The target is cytidylate kinase from Porphyromonas.

Target sequence: MTTTSSPNYFITIGRSYGSGGLALAEAISKALGIPMYDKNLLDLTAKETNIQADILRKVDERNTRAFPYIYDSGYPMTNAFYTYTSGFLSDESLFARQCATIEHLATQGPAVFVGRCSDYVLREQPRLISIFVTDDMERRAARVMERLSISKEEAIEKIERVDKERKEYYLYYTTREWGVADNYDLCVRLSKFGTDCVVRMVRDLVSRLTQVP

Starting binder: DLLIKILVRIIFQHANNDEEFKKWASLIDYVYQEADGDPEKFDELLDKIDSEGLKGQPKLKKKLKKIYKIANR

Backbone model:
């Protein structure tokens, strides 16, 4: 009699700021008994394992040489394009280490990943559930006001800044539009359905994906 | 400019070496400047330069067209 291993599955959480996405990720992790990796843990793990002085010096040496390329390359460019051809490698190295971290953790068992383009990194996985958590600006502002003890204007400004940063990060690394329904398996409003309802729905989806008929 | 940054990243991902990267970046810089924010003109010019430098790179062209359209809709 041959035994079959349980299939790995992954839940990825994208979210607008103040929508409750991290709380949902925590609740799913608890309900399913699987680890959760958020942005901060992924960043810390990538930083601790992957910064090498030689790599950073080589990137800096090429950045120092970037301005001669306008005059020496034989391929004319505007200053805007030329600047980016010379300076992006350190960001690429960090992103590559973060992707490798996500992929490595995915080999160790089922997990929940929050942010860092994890839905894109794991997009070829057969048992991925990609979720985007959103809500009205008014409700998101109210949560941020309460959590940070700040004015409505300050809360909206913070929401707009963080959402813009998330949108730009996601677009830059994935060439996909952050928070657009076509890019996710599920888009949800926690304020309307409650966290417990959504967790039960996710459990049912996981059961569907991991059952052999 | 986020659009330029993304375009350069796409070119880097598809180039096999530094010379190809610089060549394609220069060509796309030209197309970027001439299109002046018009996605249809960008697509037209990009297809026109294919025979001159992109060497039938349909995946590269598709990504460049997609991101330019998103940024200028």
């Amino acid at each position: 009699m041959t035994t079959t291993s349980s299939p790995n599955y992954f839940i990825t959480i994208g979210r607008s700021y103040g929508s409750g996405g991290l709380a949902l990720a925590e609740a799913i992790s608890k309900a399913l008994g699987i680890p959760m990796y958020d942005k901060n843990l992924l960043d810390l793990t990538a930083k601790e394992t992957n910064i090498q002085a030689d790599i950073l010096r080589k990137v800096d040496e090429r950045n120092t040489r970037a301005f001669p390329y306008i005059y020496d390359s034989g391929y004319p460019m505007t200053n805007a394009f030329y600047t980016y051809t010379s300076g992006f490698l350190s960001d690429e190295s960090l992103f590559a280490r973060q992707c490798a971290t996500i992929e490595h953790l995915a080999t160790q068992g089922p997990a929940v990943f929050v942010g860092r383009c994890s839905d894109y990194v794991l997009r070829e996985q057969p048992r991925l559930i990609s979720i985007f958590v959103t809500d009205d600006m008014e409700r998101r502002a109210a949560r941020v006001m309460e959590r940070l003890s700040i004015s409505k204007e300050e809360a909206i400004e913070k929401i707009e800044r963080v959402d813009k940063e998330r949108k730009e990060y996601y677009l830059y690394y994935t060439t996909r539009e952050w928070g657009v329904a076509d890019n996710y398996d599920l888009c949800v409003r926690l304020s309307k359905f409650g966290t417990d309802c959504v967790v039960r729905m996710v459990r049912d989806l996981v059961s569907r994906l991991t059952q052999v008929p | 400019d986020l659009l330029i940054k993304i375009l350069v990243r796409i070119i880097f991902q598809h180039a096999n070496n530094d010379e190809e990267f610089k060549k394609w970046a220069s060509l796309i810089d030209y197309v970027y400047q001439e299109a002046d924010g018009d996605p249809e003109k960008f697509d037209e010019l990009l297809d026109k330069i294919d025979s001159e430098g992109l060497k039938g790179q349909p995946k590269l062209k598709k990504k460049l067209k997609k991101i330019y359209k998103i940024a200028n809709r």

All structures and effects on binding described here are computed predictions, not measurements.

The first variant changes the binder by p.Ile6Val and p.Glu19Arg. Ile6, in helix 1, rests against target Leu171 and Tyr172, while Glu19, in helix 2, hydrogen-bonds to target Tyr75. The pair is predicted to be deleterious. Arg19 trades Tyr75 for a salt bridge to target Asp72, and the shorter valine no longer reaches Leu171. Either loss could matter, and the starting design stays.

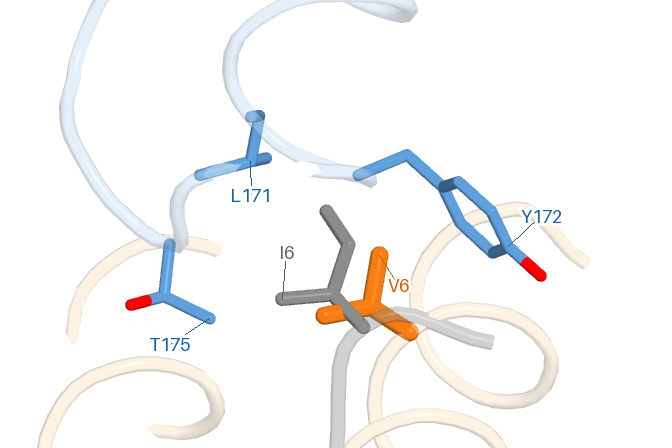
The change p.Ile6Val, with the old side chain gray, the new one orange, and target Leu171, Tyr172 and Thr175 blue. Dashes in these pictures mark polar contacts in a single prediction; the text goes by what most predictions agree on, which may be fewer bonds.

Next come p.Asp18Pro and p.Ala25Leu in helix 2. Asp18 has no lasting partner, and Ala25 touches target Met77. The modelled interface improves, making this the best design so far. Pro18 lies against target Phe67 and Tyr69, and Leu25 keeps Met77. Both add nonpolar surface, which probably suits these hydrophobic neighbours.

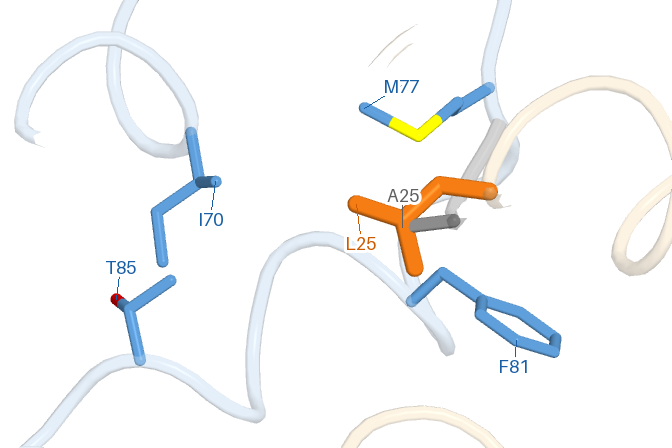
The change p.Ala25Leu among target Ile70, Met77, Phe81 and Thr85.

On that background, p.Lys5Ile and p.Arg9Leu alter helix 1. Lys5 lies against target Tyr84 and Tyr172. Arg9 touches target Phe88, forms a salt bridge with Glu92 and hydrogen-bonds to the backbone of Tyr172 and Tyr173. Predicted binding is sharply reduced. The binder can no longer be placed reliably, plausibly because leucine cannot make arginine's polar bonds.

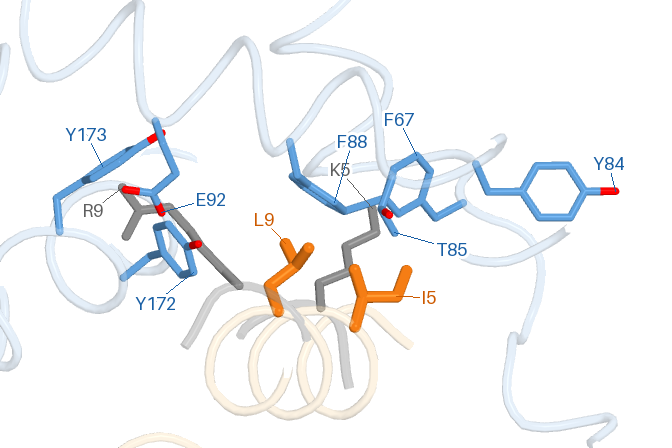
The changes p.Arg9Leu and p.Lys5Ile, with target Tyr84, Glu92, Tyr172 and Tyr173.

Further along helix 1 are p.Phe12Tyr and p.Gln13Asn. Phe12 contacts target Phe67 and Phe88 and bonds through its backbone to Arg65, while Gln13 grazes target Arg62 and Arg65. The variant is predicted to be beneficial, and both changes are kept. Tyr12 retains the old contacts and adds packing against target Arg65 and Leu89, whereas Asn13 only brushes Arg65. Broader packing around the ring may explain the gain.

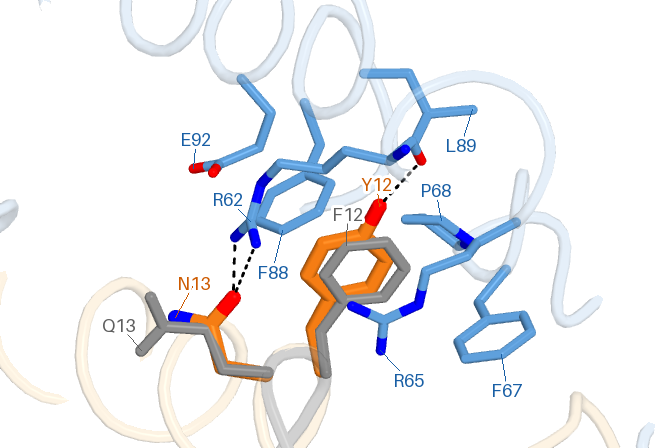
The changes p.Phe12Tyr and p.Gln13Asn, with target Arg65, Phe67, Phe88 and Leu89.

The next variant pairs p.Arg9Lys with p.Ser26Lys. Arg9 holds its salt bridge to target Glu92, and Ser26, in helix 2, touches target Tyr75 and bonds to the backbone of Pro76. The modelled interface deteriorates badly. Lys9 still bonds to the target backbone but lacks the salt bridge, and Lys26 loses the Pro76 bond. Positive charge alone may not replace arginine's reach and branched tip.

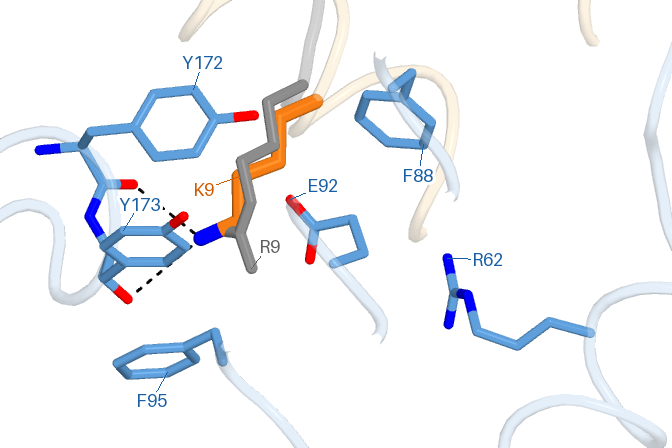
The change p.Arg9Lys, with target Phe88, Glu92, Tyr172 and Tyr173.

Another combines p.Ile10Trp and p.Asp29Phe. Ile10, in helix 1, touches target Thr175, while Asp29, in helix 2, contacts target Met77 and Phe81 and hydrogen-bonds to Thr78. This is predicted to be very harmful. Trp10 keeps Thr175, but Phe29 retains only Phe81, which binder Ile4 and Val8 cease to touch. The new ring cannot make aspartate's hydrogen bonds and may also crowd its neighbours.

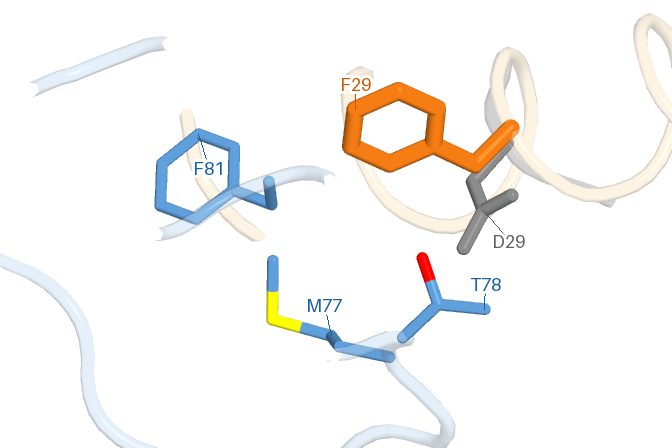
The change p.Asp29Phe beside target Met77, Thr78 and Phe81.

The changes p.Lys5Phe and p.Asn17Tyr replace the lysine against target Tyr84 and Tyr172 and a loop residue that skims target Phe67. Predicted binding falls steeply. No dependable bound arrangement emerges, so there are no contacts to show which ring is responsible.

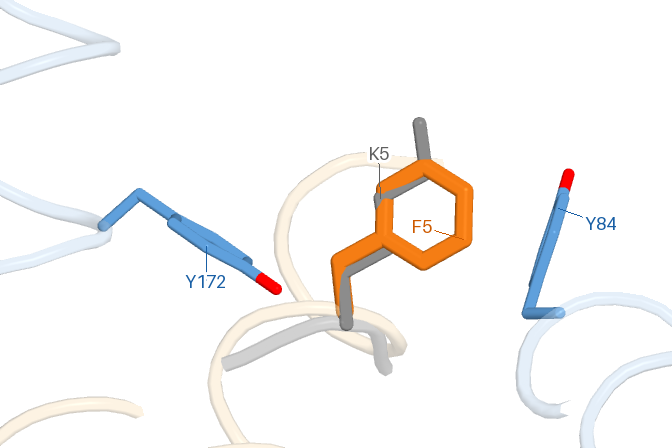
The change p.Lys5Phe, with target Tyr84 and Tyr172.

With p.Arg9Gln and p.Leu25Tyr, the residues replaced are the partner of target Glu92 and a leucine touching target Ile70 and Met77. The variant is predicted to be strongly deleterious, and its placement is again uncertain. Glutamine is shorter than arginine and uncharged, so a lost salt bridge is a likely cause, though the bulkier Tyr25 may contribute.

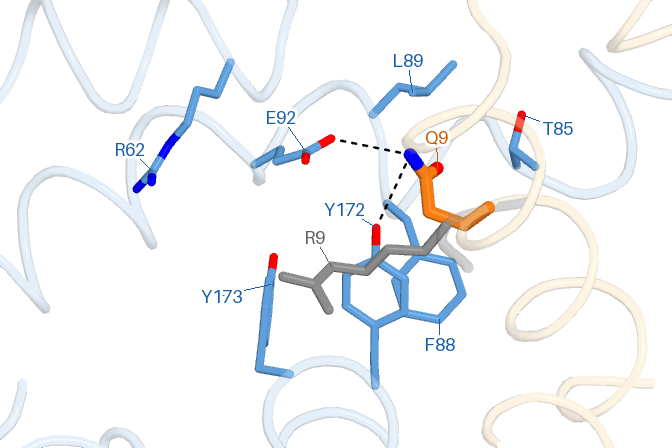
The change p.Arg9Gln, with target Phe88, Glu92, Tyr172 and Tyr173.

Now p.Ser26Lys returns alongside p.Asp36Lys. Ser26 contacts target Tyr75 and Pro76, while Asp36, in a binder loop, has no steady partner. Predicted binding is improved, and this becomes the best design so far. Neither lysine settles against the target, so contacts do not explain the gain. The result does suggest that p.Arg9Lys was the costly partner of p.Ser26Lys earlier.

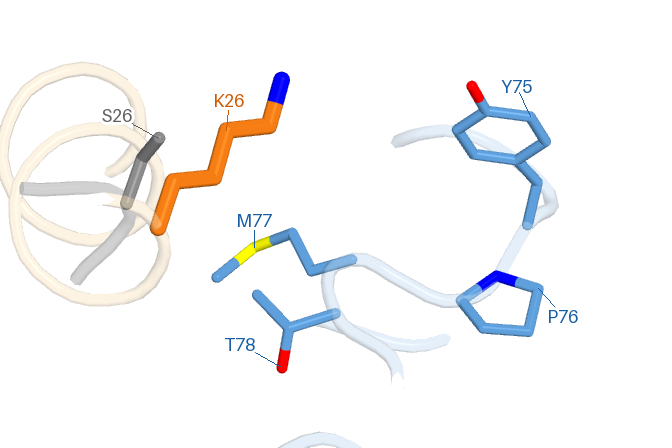
The change p.Ser26Lys near target Tyr75, Pro76, Met77 and Thr78.

The following variant carries p.Ile11Ala and p.Lys22Glu. Ile11, in helix 1, makes no regular target contact, and Lys22, in helix 2, just brushes target Asp72. The modelled interface deteriorates greatly. The binder shifts, Glu22 meets target Tyr75, Met77 and Thr78, and binder Pro18 leaves target Phe67. Repulsion from Asp72 could drive the shift, as could poorer internal packing around Ala11.

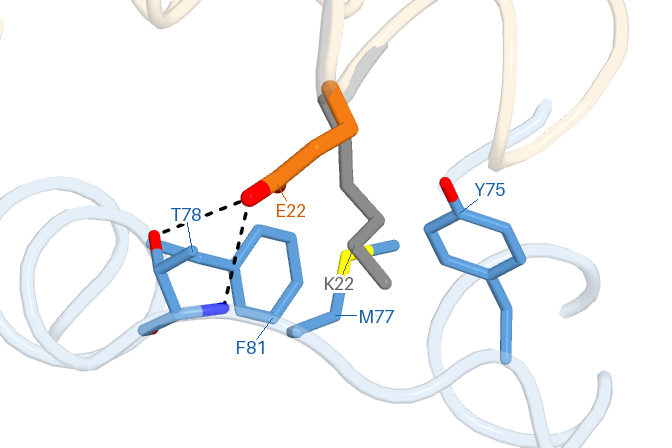
The change p.Lys22Glu, with the old binder overlaid on the new pose, near target Tyr75, Met77, Thr78 and Phe81.

In helix 2, p.Ile28Leu and p.Tyr32Val alter two residues that press against target Phe81. Together they are predicted to be very harmful. Leu28 keeps the contact, but Val32 and binder Leu7 both lose it. The likely cost is a less complete hydrophobic enclosure of the ring.

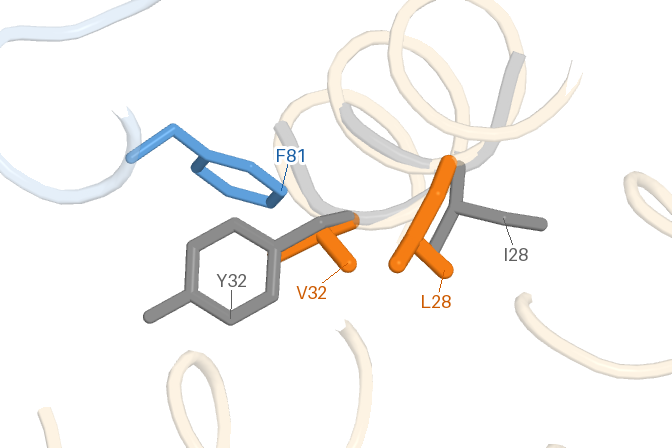
The changes p.Ile28Leu and p.Tyr32Val around target Phe81.

Then p.Ile28Leu, beside target Phe81, is joined by p.Ile67Val in helix 4, where Ile67 touches target Leu171 and Thr175. Predicted binding is reduced. Leu28 still meets Phe81, but Val67, one carbon smaller, keeps only Thr175. Lost packing against Leu171 is a plausible cause.

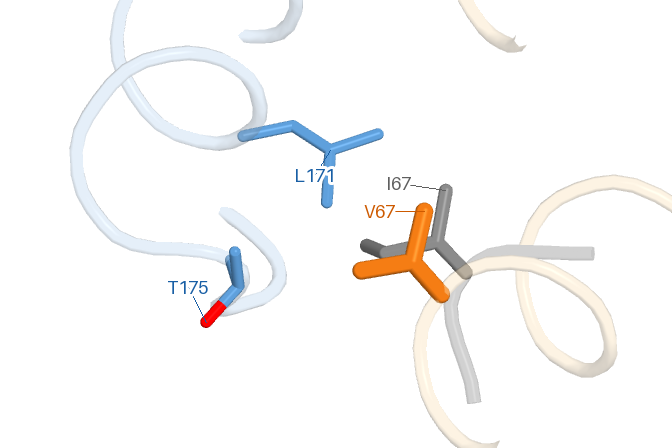
The change p.Ile67Val, with target Leu171 and Thr175.

The changes p.Val31Ile in helix 2 and p.Ser51Glu in helix 3 affect positions with no stable target contact. They are predicted to be deleterious. Neither new residue engages the target, and although binder Gln33 gains target Thr78, the contacts leave the result unexplained.

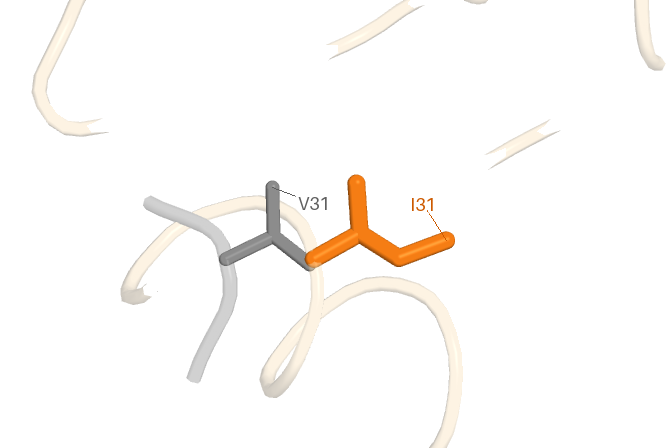
The change p.Val31Ile, with no target residue close enough to draw.

Next, p.Ile6Thr and p.Ile28Leu replace one isoleucine on target Leu171 and Tyr172 and another on target Phe81. The modelled interface deteriorates severely. Thr6 keeps only Tyr172, and binder Leu28 and Leu7 part from Phe81. Like valine before it, threonine seems too short to reach Leu171, though both hydrophobic patches suffer here.

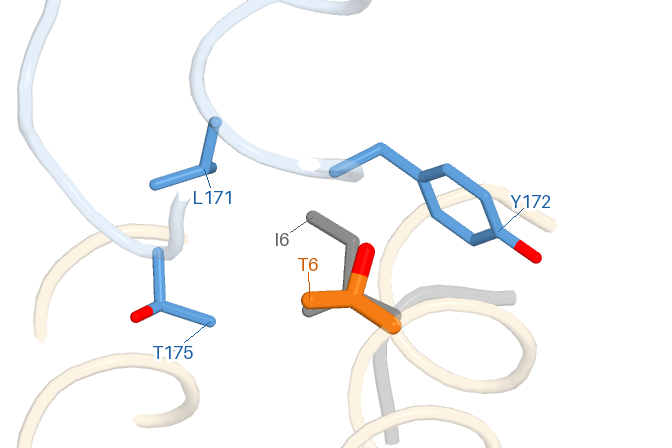
The change p.Ile6Thr, with target Leu171, Tyr172 and Thr175.

A further variant brings together p.Lys22Glu, at the light contact with target Asp72, and p.Ile28Leu, against target Phe81. Predicted binding is greatly reduced. Glu22 skims target Ser73 and Tyr75, Leu28 keeps Phe81, and binder Asp29 gains hydrogen bonds to target Thr78. These contacts hardly account for the drop, but an unfavourable charge near Asp72 might.

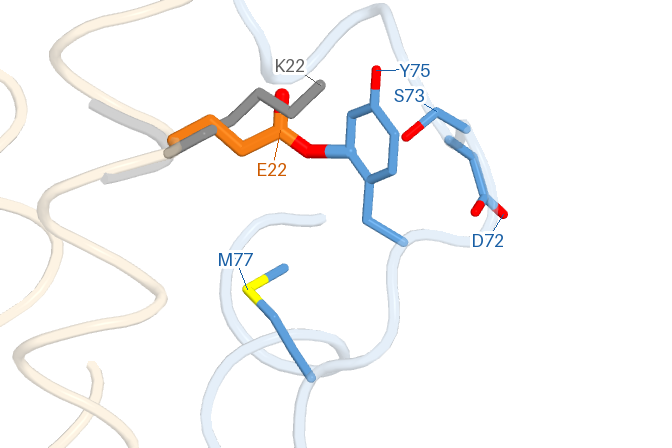
The change p.Lys22Glu near target Asp72, Ser73, Tyr75 and Met77.

In the pair p.His14Asp and p.Lys22Glu, His14 of helix 1 has no steady partner, and Lys22 grazes target Asp72. The effect is predicted to be strongly deleterious. Neither acid holds a target contact, the binder moves, and its Ile4, Leu7 and Val8 all lose target Phe81. Added negative charge may disturb how the whole binder sits.

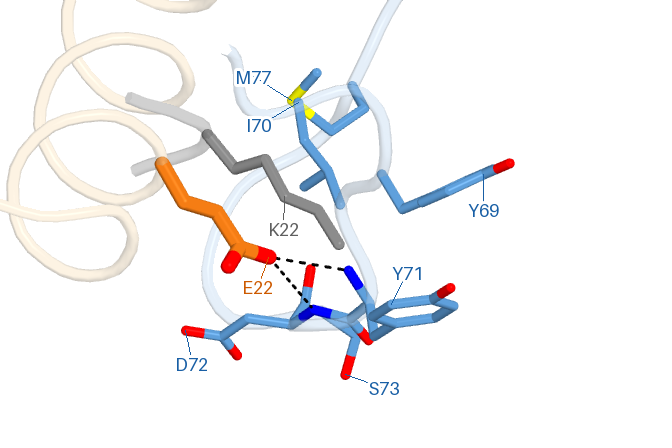
The change p.Lys22Glu, with target Tyr69, Ile70, Tyr71, Asp72 and Ser73.

In helix 4, p.Lys62Arg accompanies p.Ile67Val. Lys62 makes no lasting contact, while Ile67 spans target Leu171 and Thr175. The modelled interface deteriorates. Arg62 finds no partner, Val67 again loses Leu171, and binder Leu7 loses target Phe81. Two similar results with different companions suggest that isoleucine's extra carbon matters.

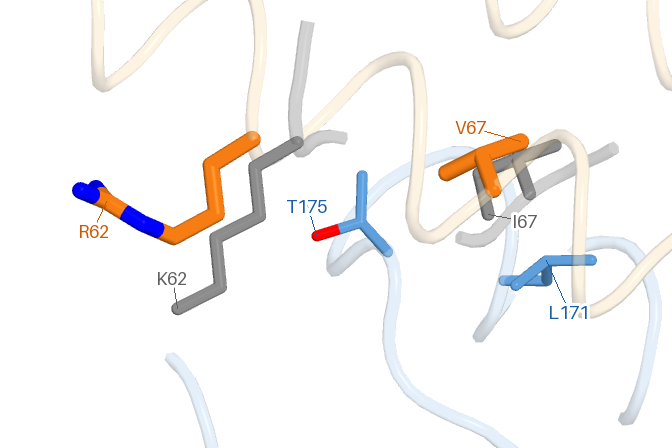
The changes p.Ile67Val and p.Lys62Arg, with target Leu171 and Thr175.

Back in helix 2, p.Glu20Gln replaces an acid with no steady target contact, and p.Lys22Glu replaces the lysine near target Asp72. The variant is predicted to be harmful. Glu22 hydrogen-bonds to target Ser73, and binder Asp29 bonds to target Thr78. The penalty is smaller than in the other Glu22 variants, perhaps because removing one acid partly offsets adding another.

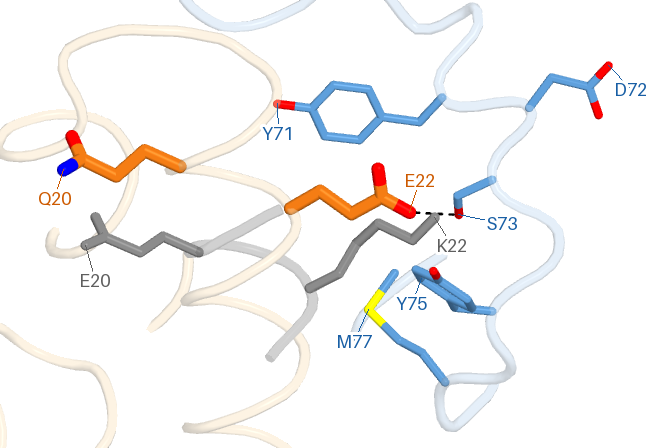
The changes p.Lys22Glu and p.Glu20Gln near target Asp72, Ser73 and Tyr75.

The best design overall carries p.Phe12Tyr, p.Gln13Asn, p.Asp18Pro, p.Ala25Leu, p.Ser26Lys and p.Asp36Lys. Its predicted binding is much improved over the start, and its interface is modelled with confidence.

Final binder: DLLIKILVRIIYNHANNPEEFKKWLKLIDYVYQEAKGDPEKFDELLDKIDSEGLKGQPKLKKKLKKIYKIANR

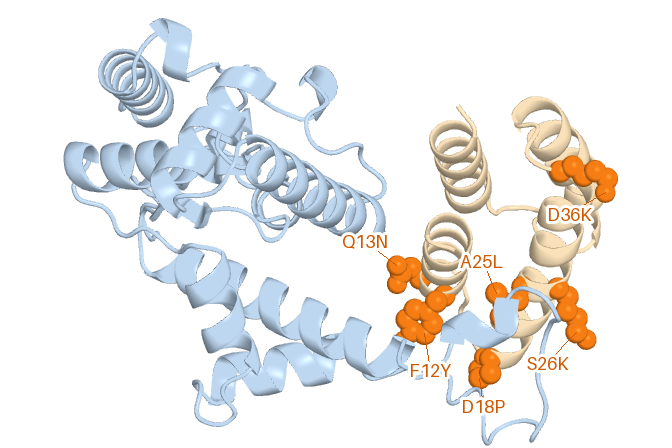
The final complex, with the target pale blue, the binder pale orange and the side chains that differ from the start as orange spheres.

For this target, the predictions favour a binder that surrounds a polar anchor with broad hydrophobic packing. The anchor is arginine at binder position 9, which pairs with target Glu92 and bonds to the backbone of Tyr173. Target Phe81 is enclosed by the mostly nonpolar binder residues Ile4, Leu7, Val8, Leu25, Ile28, Asp29 and Tyr32. Target Phe67 takes the rings of binder Tyr12, Pro18 and Phe21, with Tyr12 also reaching target Phe88 and Leu89. Isoleucines at binder positions 6, 67 and 70 cover target Leu171, binder Lys5 lies against target Tyr84 and Tyr172, and binder Arg73 adds a salt bridge to target Glu177.

The predictions disfavour replacing binder Arg9, shortening the side chains at binder positions 6, 32 or 67, and placing glutamate at position 22 near target Asp72. Binder variants with a hydrophobic replacement for Lys5, leucine at 28 or phenylalanine at 29 also fare poorly. Because every variant carries two changes, the best-supported preferences are those that recur with different partners: arginine at 9, isoleucine at 6 and 67, and lysine over glutamate at 22.